# Mutating a nanobody against a Phytophthora GCR1-like domain

The target was a transcription activator GCR1-like domain-containing protein from Phytophthora.

Target sequence, possibly a single domain: MSRRVSTVHELWTEWHHGLASQPSIEYLVETFGTKWRASSKEAKFFSRRRCVINHVRRLVNGGLSVEGAIDRADSERGNKSIDSYSKWLRSKQTS

Starting nanobody, numbered sequentially along the chain: QVQLVESGGGLVQAGGSLRLSCAASRRIDSFIVMAWFRQAPGKEREFVAKIETYLGYTTYGDSVKGRFTISRDKGKNTVYLQMDSLKPEDTAVYYCAANNYYYSPKKPSSYNYWGQGTQVTVSS

Folding the sequences together gives this model.
Amino acid sequence: MSRRVSTVHELWTEWHHGLASQPSIEYLVETFGTKWRASSKEAKFFSRRRCVINHVRRLVNGGLSVEGAIDRADSERGNKSIDSYSKWLRSKQTS
Amino acid sequence: QVQLVESGGGLVQAGGSLRLSCAASRRIDSFIVMAWFRQAPGKEREFVAKIETYLGYTTYGDSVKGRFTISRDKGKNTVYLQMDSLKPEDTAVYYCAANNYYYSPKKPSSYNYWGQGTQVTVSS
Repeated sequence: MSRRVSTVHELWTEWHHGLASQPSIEYLVETFGTKWRASSKEAKFFSRRRCVINHVRRLVNGGLSVEGAIDRADSERGNKSIDSYSKWLRSKQTS
Repeated sequence: QVQLVESGGGLVQAGGSLRLSCAASRRIDSFIVMAWFRQAPGKEREFVAKIETYLGYTTYGDSVKGRFTISRDKGKNTVYLQMDSLKPEDTAVYYCAANNYYYSPKKPSSYNYWGQGTQVTVSS
């Protein structure tokens, strides 16, 4: 996973395509399962990224285009990191 | 309420080309991923290609990489599969699929919507 992903747009690219010369998260999960994220830190980073990706998927299922859902999520995120945004999303879901 | 309709299948000689189309009943950017699968008689459904609908990122099955190209036309709600350098082993029913409930776009279970399929037959 890239250390410089800060926006939902960048996360979408990392997830489906990969950033720079790094493989996509989809490829890593399909090819290596959990081996590529063996430490508890890497597992938490993956889980938080997945939380944000699933939020985008829910927005699309609710009627937004994929682009519109990503723009909405980035507007909601504001200046939060992906980590902080995922925690914020979790806190809203438990309310 | 979602319909996917494949077209463009047929009989072609080895080395030839075909272009498959998948027309969707709604905008393709309302799906996260669209894909092609194929199934030869007596075999399980095989992943061919996928396209992520927002930025156009693609993934190909190993047996078709370099020969097949998936693309989309947002204006026509259509996804295409350009098949070049066809081999008899490419003979199958080709299915269009859409959606993404899983992170594994190569698995048929990741897709909620399916077309009825179009036959491609490659003669030697």

Every structure and binding outcome described here was computed rather than measured.

## 1. Glu52→Asp/Tyr57→Gly

In the nanobody's CDR2 loop, Glu52 hydrogen-bonded to target Trp12 and touched His16, while Tyr57 rested on target Thr13 and His17. With both mutated, computed binding fell far below the starting design's, and no reliable complex emerged. A shorter acid and a missing ring probably loosened the hold on this target helix.

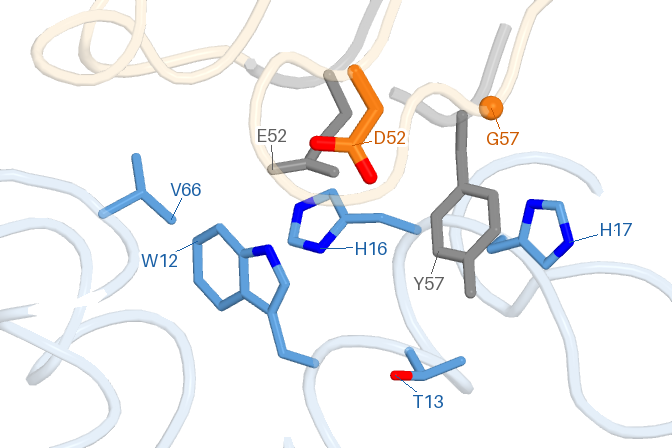
Glu52→Asp/Tyr57→Gly, with old side chains gray, new ones orange, and target residues including Trp12, Thr13, His16 and His17 blue. Here and below, any dashes link polar atoms that lie close in one sampled model; the text follows the consensus of the predictions, so the two can differ.

## 2. Ser30→Arg

Ser30, in CDR1, only grazed target Val60. Arginine improved predicted binding, and this variant became the running best. Arg30 reached target Gly63, while nanobody Tyr103 lost contact with target Arg57. The longer reach may have helped, as no salt bridge appeared.

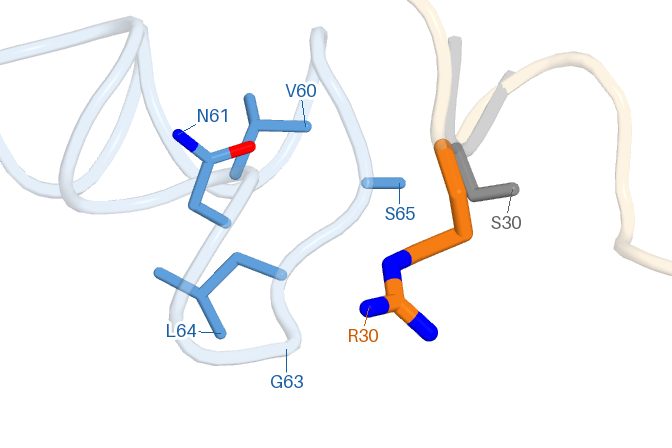
Ser30→Arg beside target Val60, Gly63 and Ser65.

## 3. Tyr54→Ser/Asn100→Glu/Lys106→Asn

Tyr54 of CDR2 hydrogen-bonded to target His9 and nestled against Val66, Glu67 and Ile70. In CDR3, Asn100 hydrogen-bonded to target Asn61, and Lys106 met target Glu30 through packing and a backbone hydrogen bond. Predicted binding was greatly reduced, leaving no dependable pose. Losing the ring or shifting charge near an acidic surface could each have contributed.

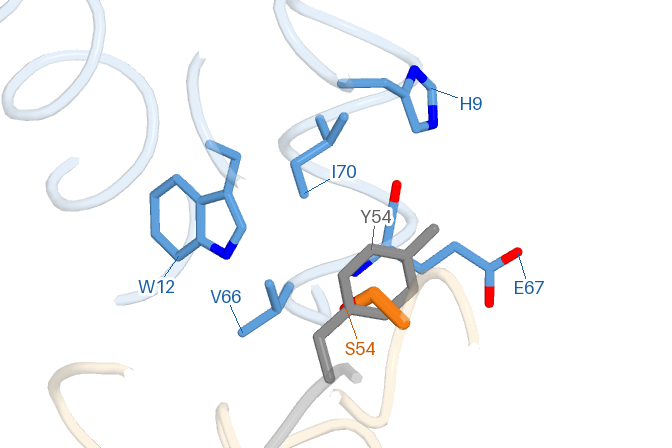
Tyr54→Ser among target His9, Val66, Glu67 and Ile70.

## 4. Tyr54→Ser/Asn100→Asp

This variant replaced the ring beside target His9 and the amide bonded to target Asn61, keeping nanobody Lys106. Computed binding went down sharply, and the nanobody could not be placed with confidence. Keeping the lysine was evidently not enough, though neither mutation could be blamed individually.

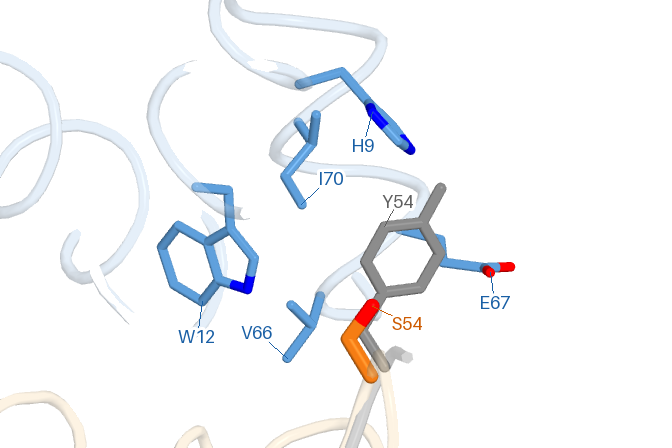
Tyr54→Ser with target His9, Trp12, Val66 and Ile70.

## 5. Thr53→Leu

Thr53 sat between two CDR2 contact residues and just brushed target Val66. Leucine reduced predicted binding severely, with no trustworthy complex. So small a contact did not explain this; perhaps threonine supported the loop shape that positioned its neighbours.

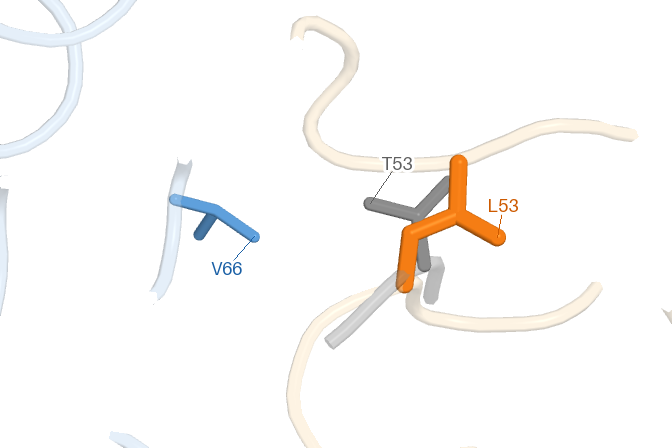
Thr53→Leu next to target Val66.

## 6. Asp29→Lys/Tyr103→Lys

Asp29 of CDR1 touched target Ser65 and shared a backbone-to-backbone hydrogen bond with Val66. Tyr103 of CDR3 lay against target Trp15 and Arg50. The two lysines sent computed binding far down and left the pose uncertain. Repulsion from Arg50 was one possible cause, a disturbed CDR1 another.

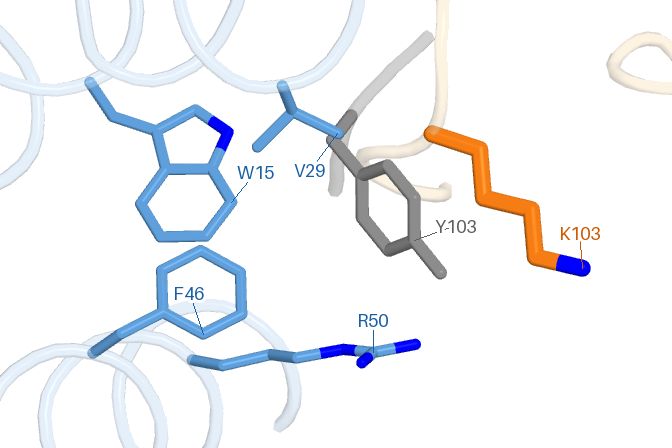
Tyr103→Lys near target Trp15, Phe46 and Arg50.

## 7. Asp29→Val

Here Asp29, the neighbour of target Ser65 and Val66, changed alone. Predicted binding was much reduced, and no convincing arrangement was found. Valine can make the same backbone hydrogen bond, so the contacts offered little explanation. Its branched, nonpolar side chain may have favored a different loop conformation.

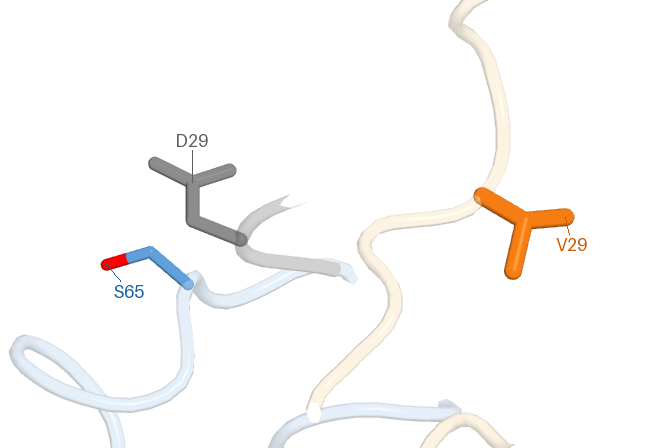
Asp29→Val near target Ser65, with the variant overlaid on the earlier design's pose.

## 8. Asn100→Ile/Pro105→Tyr

Within CDR3, Asn100 hydrogen-bonded to target Asn61, and Pro105 leaned on target Glu26 and Glu30. Computed binding went up, so both mutations joined Arg30 in the running best.

Ile100 packed against target Val60 and Asn61, while Tyr105 kept proline's partners and added a backbone hydrogen bond to Glu30. Elsewhere in the nanobody, Thr59 lost a hydrogen bond to target Glu26, and Tyr103 left target Trp15. The new nonpolar packing, the new bond or both apparently outweighed those losses.

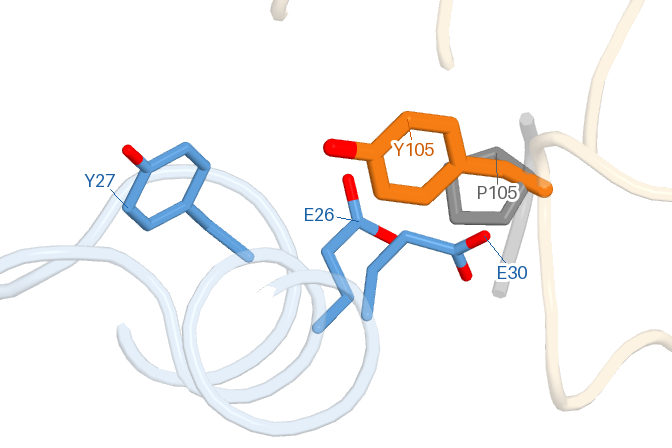
Pro105→Tyr alongside target Glu26, Tyr27 and Glu30.

## 9. Tyr57→Leu/Lys106→Asn

Tyr57 now hydrogen-bonded to target Thr13 and covered His16 and His17, while Lys106 touched target Glu30. Mutating the pair reduced predicted binding heavily and gave no reliable pose. Leucine lacks tyrosine's flat ring and hydroxyl, and asparagine lacks a charge to complement the glutamate; either loss might have mattered.

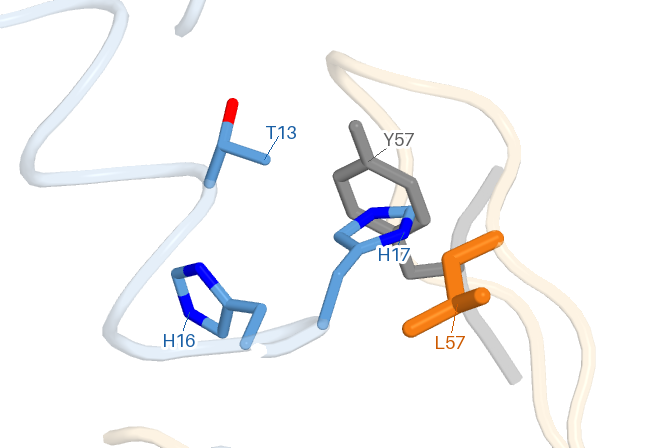
Tyr57→Leu facing target Thr13, His16 and His17.

## 10. Tyr54→Glu/Tyr103→Phe

Tyr54 bridged target His9 and the helix carrying Val66, Glu67 and Ile70. Tyr103 touched target Arg50 and hydrogen-bonded to target Asn54. Computed binding went down steeply.

Glu54 lost target His9 and Ile70 and sat close to the like charge of Glu67, a likely source of repulsion. Phe103, with no hydroxyl to offer, only skimmed target Arg57. Nanobody Arg30 also shifted from target Gly63 to Ser65, and nanobody Tyr102 lost a hydrogen bond to target Glu26.

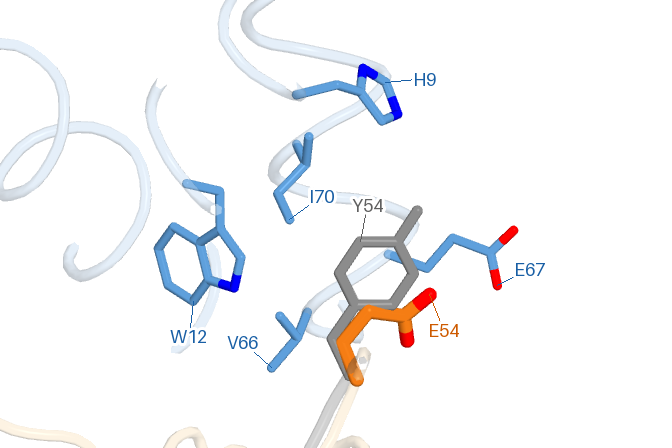
Tyr54→Glu amid target His9, Val66, Glu67 and Ile70.

## 11. Arg30→Asp/Ile32→Val/Ser104→Arg

In CDR1, Arg30 touched target Gly63, and Ile32 sat against target Trp12, Arg57 and Val60. Ser104 of CDR3 hydrogen-bonded to target Glu30. Predicted binding improved, and all three mutations entered the running best.

Val32 kept isoleucine's partners, Asp30 made only glancing contact with target Val60, and nanobody Asp29 left target Ser65. Arg104 packed against target Glu30. Positive charge beside that acid plausibly helped, although no salt bridge was modelled and the mutations were not tested separately.

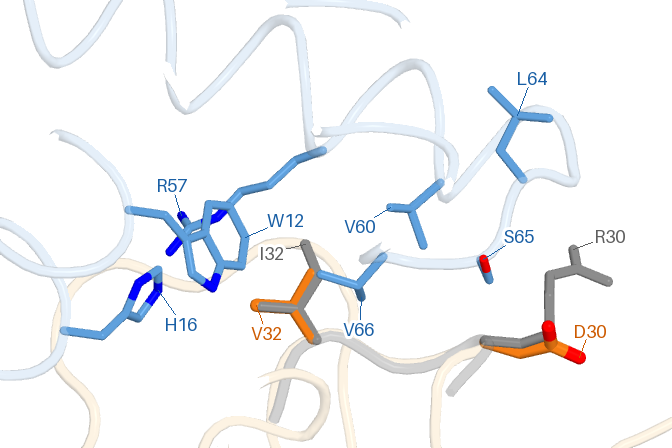
Arg30→Asp/Ile32→Val near target Trp12, Arg57, Val60 and Ser65.

## 12. Glu52→Leu/Tyr102→Phe/Tyr103→Phe

Glu52 hydrogen-bonded to target Trp12, Tyr102 made a backbone hydrogen bond to target Arg57, and Tyr103 rested on target Arg50. Computed binding dropped a long way, with no credible complex. All three mutations removed polar groups, and losing the Trp12 bond was a plausible but unproven cause.

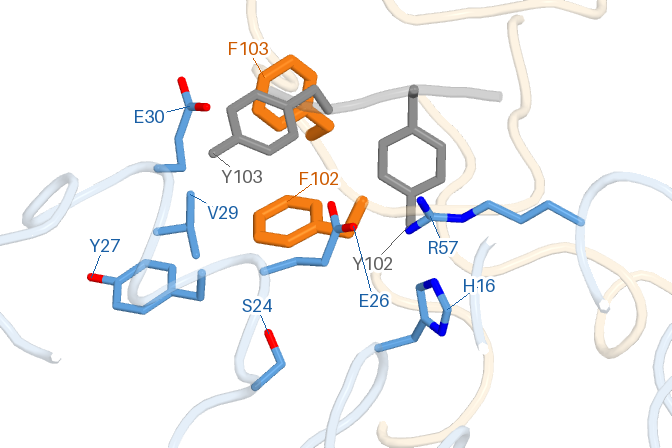
Tyr102→Phe/Tyr103→Phe with target His16, Glu26, Glu30 and Arg57.

## 13. Tyr105→Asp

Tyr105 lay across target Glu26 and Glu30, with a backbone hydrogen bond to the latter. Aspartate reduced predicted binding drastically, and the pose became unreliable. It probably gave up packing surface while crowding a negative charge against two others.

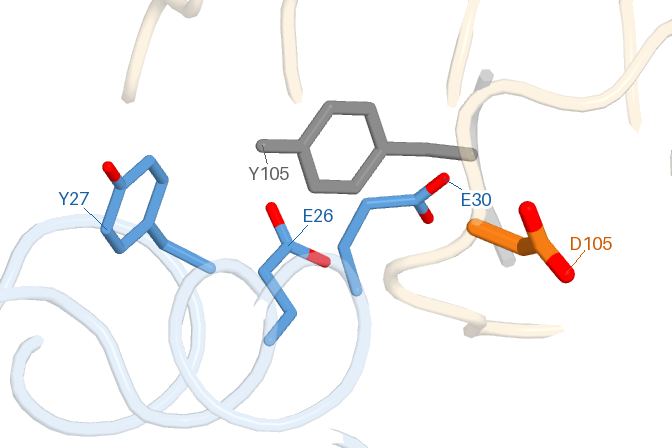
Tyr105→Asp by target Glu26, Tyr27 and Glu30, with the variant overlaid on the earlier design's pose.

## 14. Tyr57→His

Tyr57 spanned target Thr13, His16 and His17, hydrogen-bonding to the threonine. With histidine, computed binding went far down and no clear placement remained. Aromatic character alone seemed insufficient, perhaps because the smaller ring could not match tyrosine's reach.

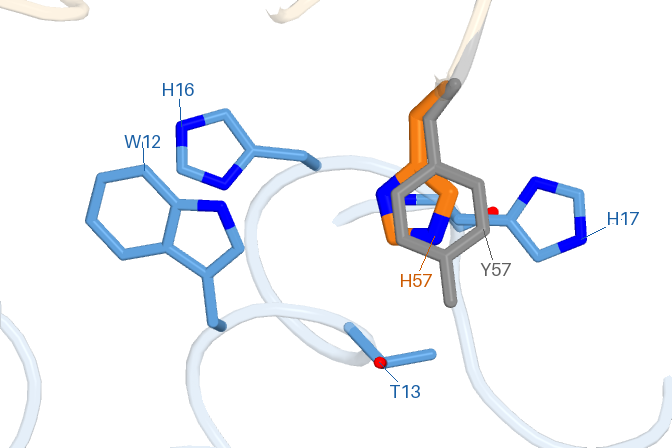
Tyr57→His by target Thr13, His16 and His17, with the variant overlaid on the earlier design's pose.

## 15. Tyr105→Arg

This mutation exchanged the ring on target Glu26 and Glu30 for a positive side chain. Predicted binding was greatly reduced, without a dependable complex. Since both charges fared poorly where proline and tyrosine had served, the position probably rewarded a ring's shape and packing more than charge.

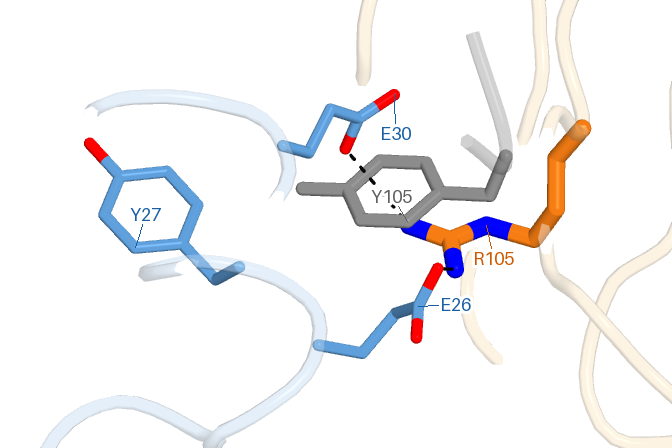
Tyr105→Arg opposite target Glu26, Tyr27 and Glu30.

## 16. Tyr54→Met/Arg104→Leu

Tyr54 linked target His9 to Val66, Glu67 and Ile70, while Arg104 lay on target Glu30. Computed binding went down sharply. Met54 lost His9 but kept the other three, Leu104 still touched Glu30, and nanobody Tyr57 lost its hydrogen bond to target Thr13. Nonpolar packing apparently could not replace the missing polar interactions.

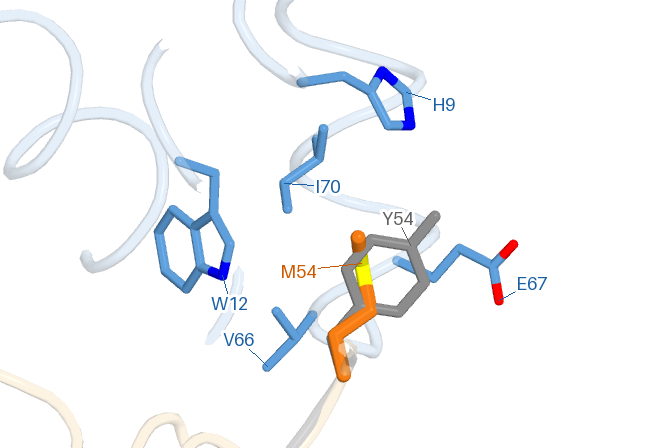
Tyr54→Met among target His9, Val66, Glu67 and Ile70.

## 17. Tyr54→Ser/Arg104→Met

The same two nanobody residues, partners of target His9 and Glu30 respectively, were mutated again. Predicted binding was reduced, though less severely than in the previous variant. Ser54 reached only target Val66, while Met104 touched target Val29 and Glu30. That extra packing may have partly offset the missing ring.

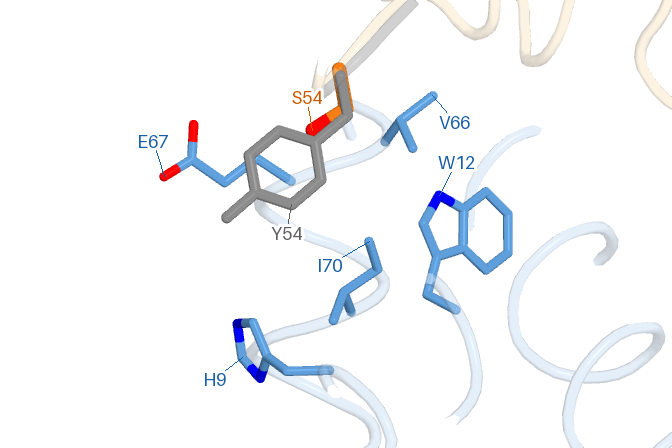
Tyr54→Ser beside target His9, Val66, Glu67 and Ile70.

## 18. Asp29→Ser/Glu52→Tyr/Tyr54→Ser

Each original residue hydrogen-bonded to the target: Asp29 through its backbone to Val66, Glu52 to Trp12, and Tyr54 to His9. Computed binding fell steeply, and no reliable pose survived. Adding bulk at one CDR2 site while removing it at another may have spoiled the fit, but the CDR1 mutation could also have contributed.

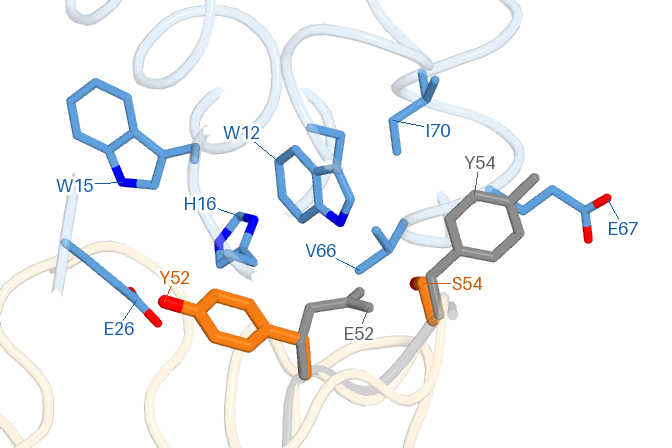
Glu52→Tyr/Tyr54→Ser near target Trp12, His16, Val66 and Ile70, with the variant overlaid on the earlier design's pose.

## What the predictions favored

Variant 11 was the overall best, with predicted binding greatly improved over the start and a confidently modelled interface. Its net mutations were Ser30→Asp/Ile32→Val/Asn100→Ile/Ser104→Arg/Pro105→Tyr.

Final sequence: QVQLVESGGGLVQAGGSLRLSCAASRRIDDFVVMAWFRQAPGKEREFVAKIETYLGYTTYGDSVKGRFTISRDKGKNTVYLQMDSLKPEDTAVYYCAANIYYYRYKKPSSYNYWGQGTQVTVSS

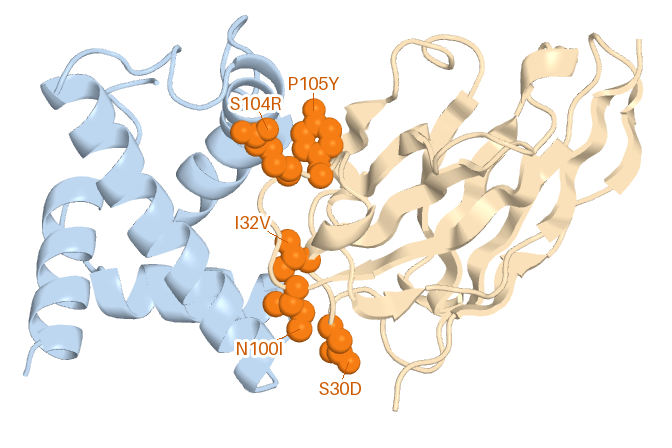
The final complex, with the target pale blue, the nanobody pale orange, and side chains differing from the start as orange spheres.

In CDR2, the predictions favored side chains that combined packing with hydrogen bonding: Glu52 at target Trp12, Tyr54 between target His9 and Ile70, and Tyr57 at target Thr13. Nanobody Lys50 added a salt bridge to target Glu26. In CDR1, they favored Asp29 beside the target's Val66 backbone and a branched nonpolar residue at 32 against target Trp12 and Val60, while position 30 accepted either charge.

The preferred CDR3 set nonpolar Ile100 against target Val60, and tyrosines 101 to 103 along the target's Arg50, Arg57 and Arg58. It met target Glu30 with a ring, Tyr105, flanked by positive Arg104 and Lys106.

Single mutations argued against valine at nanobody position 29, leucine at 53, histidine at 57 and either charge at 105. Every variant that replaced Glu52, Tyr54 or Tyr103 also reduced predicted binding, though always alongside other mutations.